Interviewer: The target is the RNA polymerase sigma factor 70 region 4 type 2 domain-containing protein from Sphingobium.

Target sequence: MTRVTLSPSDRERLRAALAQLPPLSRIVYLLHARDGRGFAEIAFLIGEDIHAVEIHLARALEQLLSALDGGADP

Starting nanobody, numbered sequentially: QVQLVESGGGSVQAGGSLRLSCAASGSIGRIIITGWFRQAPGKEREGVAALRREGGSTYYADSVKGRFTVSLDNAKNTVYLQMNSLKPEDTALYYCAAIAKLRGPDVASPLGAYWGQGTQVTVSA

Designer: All structures and effects here are computed predictions about the interface, not measurements.

Interviewer: In the binder's CDR1 loop, I33 rests against target L45. Does I33N strengthen or weaken the complex?

Designer: It is predicted to strengthen it, so this becomes the parent, the design we build on. Asparagine hydrogen-bonds to the backbone of target L45 and I46, probably satisfying polar groups that isoleucine cannot.

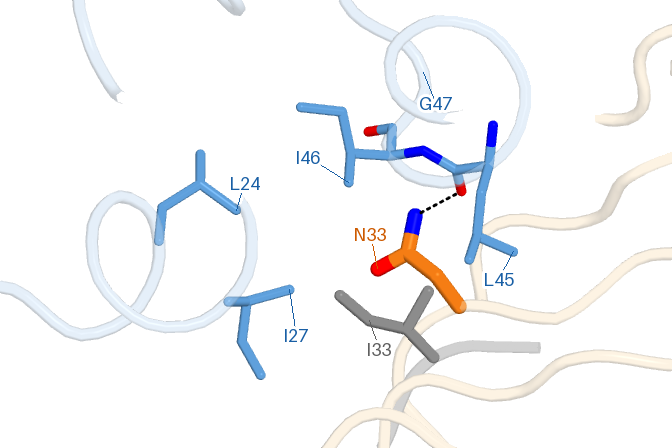
I33N near target L45 and I46, with the old side chain gray, the new one orange and target residues blue. Only one of the repeated predictions is pictured each time, with dashes for its possible hydrogen bonds; some don't hold up in repeat predictions, and the text doesn't count them.

Interviewer: In CDR3, K101 and V107 have no stable contacts, while A113 touches target L31 and uses its backbone to bond to R34. Is binding impaired by K101V+V107P+A113V?

Designer: Not at all; predicted binding is enhanced, and all three are kept. The new residues make little contact, but binder N33 gains a bond to the backbone of target F44. The benefit may be indirect, and no single replacement can take credit.

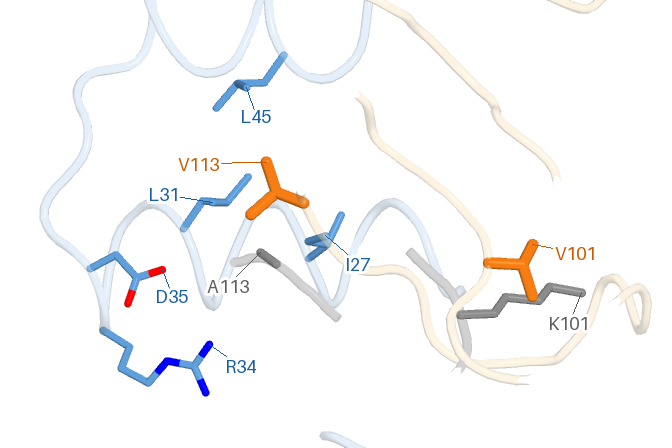
A113V and K101V, with target I27, L31, R34 and L45.

Interviewer: In CDR2, R52 bonds to target I46's backbone and forms a salt bridge with E48, while Y59 grazes F44, E48 and D49. CDR3's I99 touches target I46. With R52L+Y59R+I99G, should we expect improvement?

Designer: No, expect a decline. The binder shifts, and although R59 bonds to target A43's backbone, L52 loses both polar links and G99 has no side chain to bury. Those losses plausibly outweigh the gain.

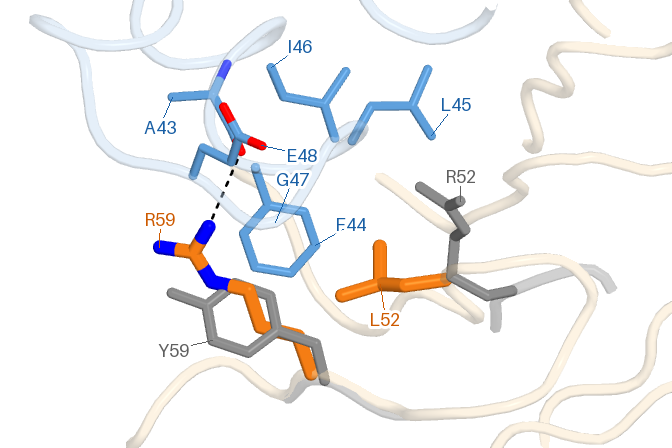
R52L and Y59R near target A43, F44, I46 and E48, with the old binder laid onto the new pose.

Interviewer: Binder N33 and R52 hold the target's backbone, and CDR3's L111 lies against target P23, L24 and I27. After N33T+R52K+L111V, does it bind more or less avidly?

Designer: Much less avidly, the prediction suggests. No reliable bound arrangement emerges, so contacts cannot tell us which replacement matters.

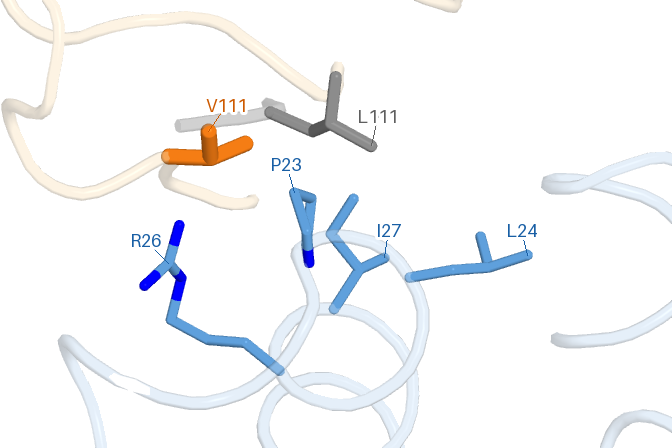
L111V, with target P23, L24, R26 and I27.

Interviewer: Binder N33 bonds to target F44 and L45, Y59 makes glancing contacts, and CDR3's P110 brushes target R26. Does N33F+Y59N+P110W strengthen or weaken the complex?

Designer: It weakens it in the model. The binder moves, F33 meets target L24, I27 and I46, N59 bonds to F44's backbone, and W110 finds no lasting partner. Losing the backbone bonds from binder positions 33 and 52 may be the cost.

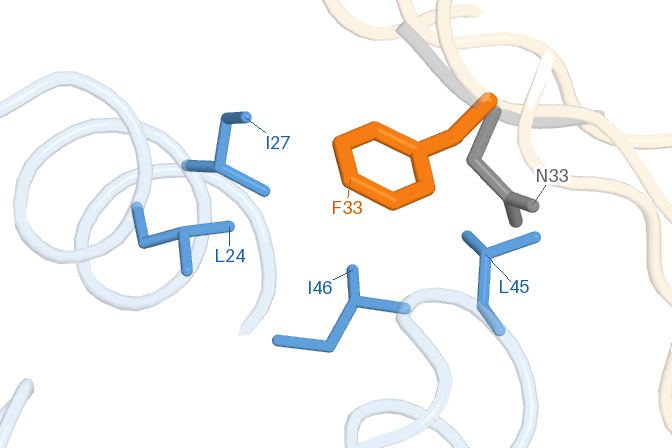
N33F near target L24, I27 and I46, with the old binder laid onto the new pose.

Interviewer: In CDR3, I99 touches target I46, P110 brushes R26, and L111 covers P23, L24 and I27. Is binding impaired by I99L+P110S+L111V?

Designer: No, it is predicted to be enhanced, giving a new parent. L99 nestles among target I27, L31, L45 and I46, and S110 hydrogen-bonds to R26. V111 touches I27 and L30 while its backbone bonds to R34. Together they seem to seat the loop better on this hydrophobic patch and its flanking arginines.

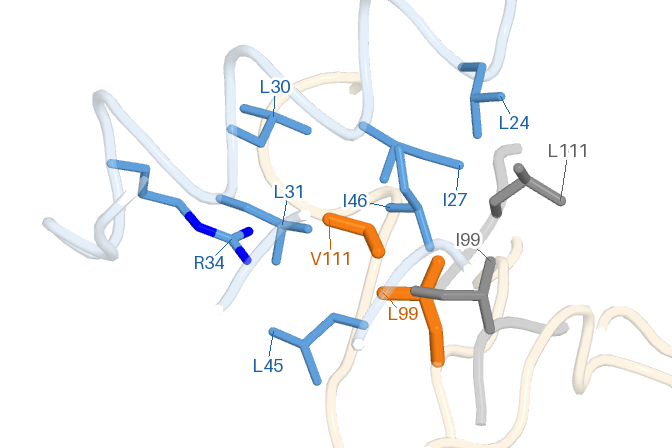
I99L and L111V, with target I27, L30, L31, R34, L45 and I46.

Interviewer: Binder N33 bonds to target F44 and L45, while CDR2's R53 and CDR3's G112 have no stable contacts. If we introduce N33T+R53P+G112Y, should the binder improve?

Designer: No, expect a steep decline. The binder shifts, and none of the new residues holds the target. Proline might distort CDR2, adding to the loss of asparagine's bonds.

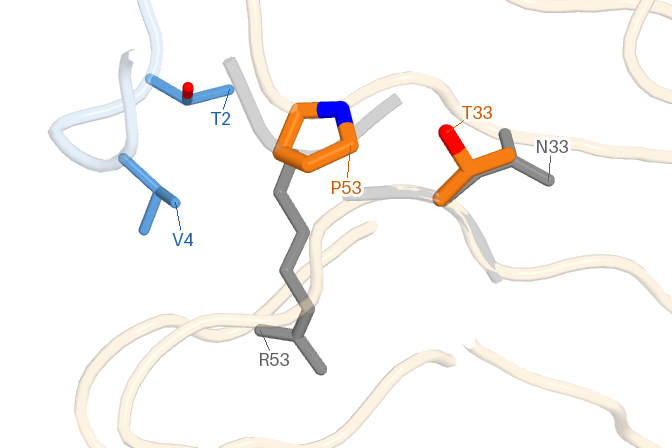
N33T and R53P, with target T2 and V4 and the old binder laid onto the new pose.

Interviewer: Take N33 and G112 again, with CDR3's S109, which skims target R34. After N33T+S109D+G112Y, is binding more or less avid?

Designer: Less avid, by prediction. T33 touches target L45 without the backbone bonds, which may explain it. D109 forms no salt bridge with R34, and Y112 finds no partner.

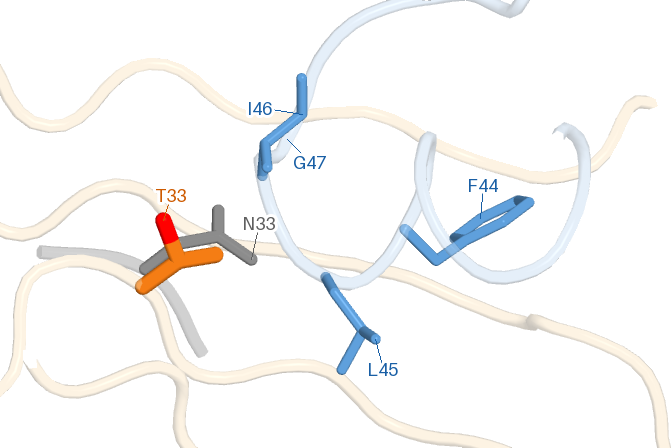
N33T, with target F44, L45, I46 and G47.

Interviewer: Binder G112 has no regular contact. Does G112Y alone strengthen or weaken the complex?

Designer: Neither, in the model, so the parent stays. Tyrosine does not engage the target either, suggesting that the other replacements drive the previous two declines.

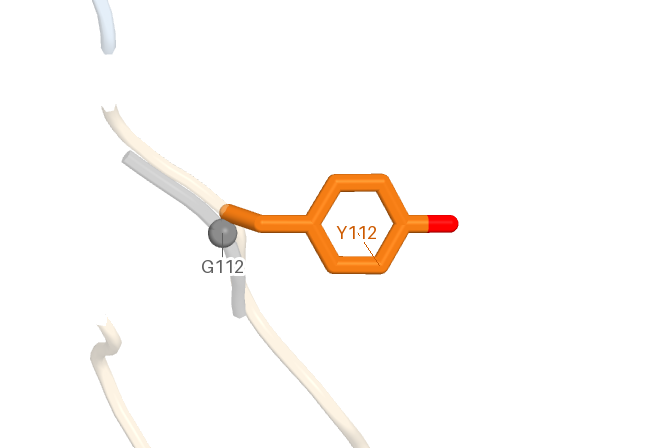
G112Y, with no target residue close enough to draw.

Interviewer: CDR2's A50 touches target F44, binder P107 now lies on R15, L18 and A19, and V111 sits against I27 and L30. Is binding impaired by A50N+P107Y+V111D?

Designer: Yes, severely, according to the prediction. N50 bonds to the backbone of target F44 and L45, and D111 pairs with R26, but Y107 loses its footing and binder N33 releases F44. The new polar links apparently cannot repay the lost packing.

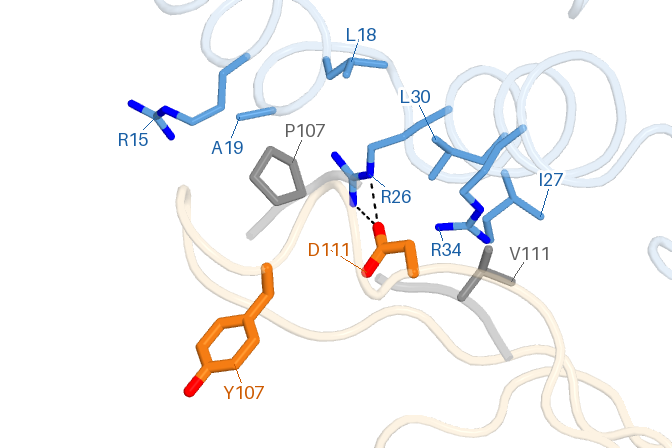
P107Y and V111D, with target R15, L18, A19, R26, I27 and L30.

Interviewer: CDR1's I32 grazes target I27, N33 bonds to F44 and L45, and R52 holds I46 and E48. Should we expect I32Y+N33T+R52K to improve the binder?

Designer: No, expect no meaningful change; the parent stands. T33 keeps the bond to target L45, and K52 keeps the salt bridge with E48. Y32 adds packing against L24 and I46, perhaps offsetting the lost bonds. So threonine at 33 can be tolerated in some company.

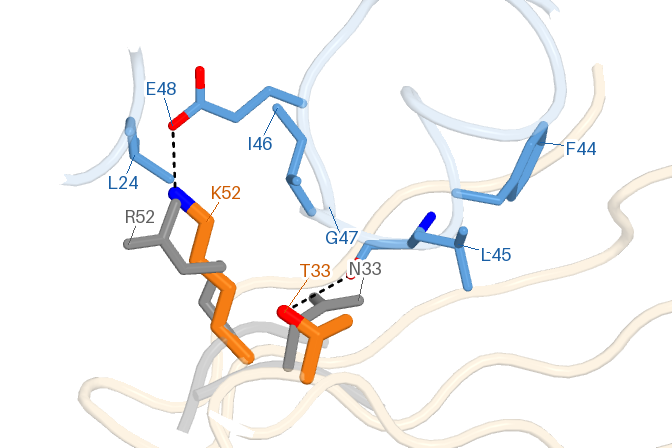
N33T and R52K, with target F44, L45, I46 and E48.

Interviewer: Binder L99 sits among target I27, L31, L45 and I46. After L99Y, does it bind more or less avidly?

Designer: Far less avidly, as modelled. Tyrosine keeps I27 and I46 and reaches L24, but gives up L31 and L45. Its ring is probably the wrong size and shape for the space leucine fills.

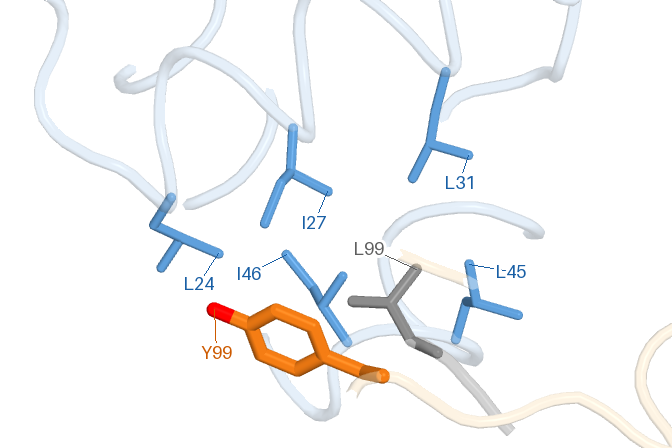
L99Y, with target L24, I27, L31, L45 and I46.

Interviewer: CDR3's P105 bonds through its backbone to target R15. Does P105R strengthen or weaken the complex?

Designer: It is predicted to do neither, and is not kept. Arginine makes no persistent contact, so that bond appears dispensable.

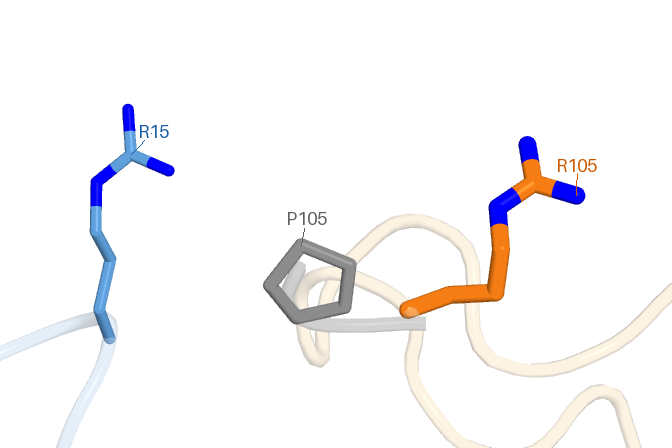
P105R, with target R15.

Interviewer: Binder V111 touches target I27 and L30, with a backbone bond to R34. Is binding impaired by V111R?

Designer: Yes, heavily, in the prediction. Arginine lies against P23 and I27, losing both L30 and the bond to R34. A long, positive side chain probably suits neither the hydrophobic patch nor the target's nearby arginines.

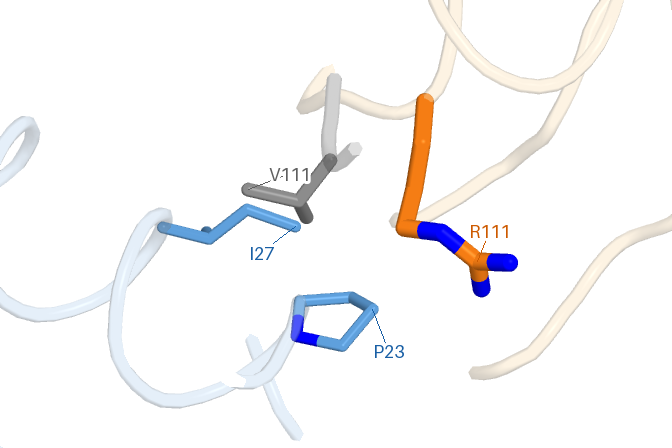
V111R near target P23 and I27, with the old binder laid onto the new pose.

Interviewer: Return to binder P105 and its bond to target R15. If we introduce P105W, should we expect improvement?

Designer: No, expect a large decline. Tryptophan only skims R15. Arginine loses the same bond harmlessly, so the contacts do not explain this result.

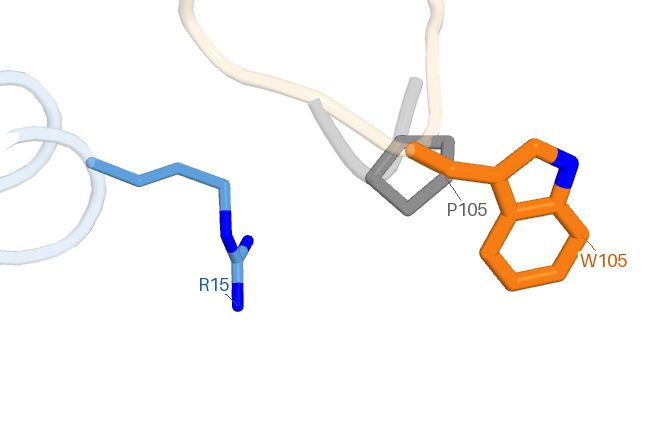
P105W, with target R15.

Interviewer: Binder R52 bonds to target I46's backbone and pairs with E48. After R52Y, is binding more or less avid?

Designer: Less avid, the model suggests. Tyrosine bonds to target F44's backbone and touches I46 and G47, but the salt bridge goes, and binder N33 loses its bond to F44. Since lysine is tolerated in a combination, positive charge probably matters here.

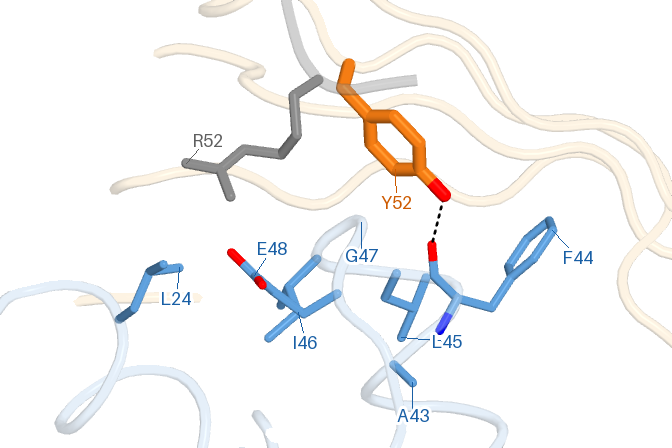
R52Y, with target F44, I46, G47 and E48.

Interviewer: Binder I32 grazes target I27. In CDR3, G104 has no stable contact and A108 bonds through its backbone to target R34. Does I32Y+G104S+A108D strengthen or weaken the complex?

Designer: It weakens it greatly, by prediction. Y32 touches target L24, S104 stays unengaged, and D108 keeps the backbone bond. Binder R52 loses its bond to target I46, but that hardly explains so large a drop.

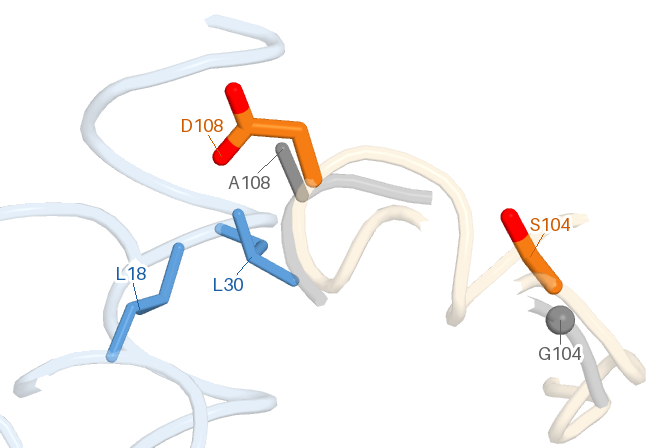
A108D and G104S, with target L18 and L30.

Interviewer: Which design is best overall?

Designer: The parent from step six, carrying I33N+I99L+K101V+V107P+P110S+L111V+A113V. It is predicted to bind far better than the start, with moderate confidence in the modelled interface.

Final sequence: QVQLVESGGGSVQAGGSLRLSCAASGSIGRIINTGWFRQAPGKEREGVAALRREGGSTYYADSVKGRFTVSLDNAKNTVYLQMNSLKPEDTALYYCAALAVLRGPDPASSVGVYWGQGTQVTVSA

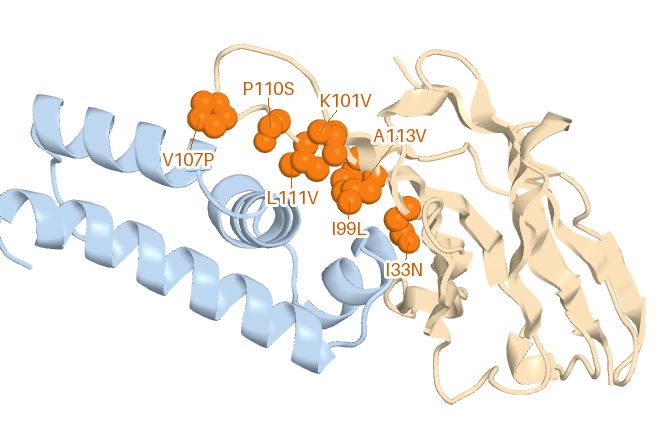
The final complex, with the target pale blue, the binder pale orange and the changed side chains as orange spheres.

Interviewer: What does this target want from a binder?

Designer: The predictions favor modestly sized hydrophobic side chains on the patch formed by target I27, L30, L31, L45 and I46: leucine at binder 99 and valine at 111. Binder F37, A50 and Y59 cover target F44.

Around that core, they favor polar partners: asparagine at 33 for the backbone of target F44 and L45, a positive residue at 52 for E48, and framework R45 for target E41. In CDR3, D106 and P107 meet target R15, S110 bonds to R26, and the backbone at 108 and 111 holds R34, though these contributions are not isolated.

They disfavor tyrosine at binder 52 or 99, tryptophan at 105 and arginine at 111. Combinations that put aspartate at 111 or strip 33 of its backbone bonds also fare poorly.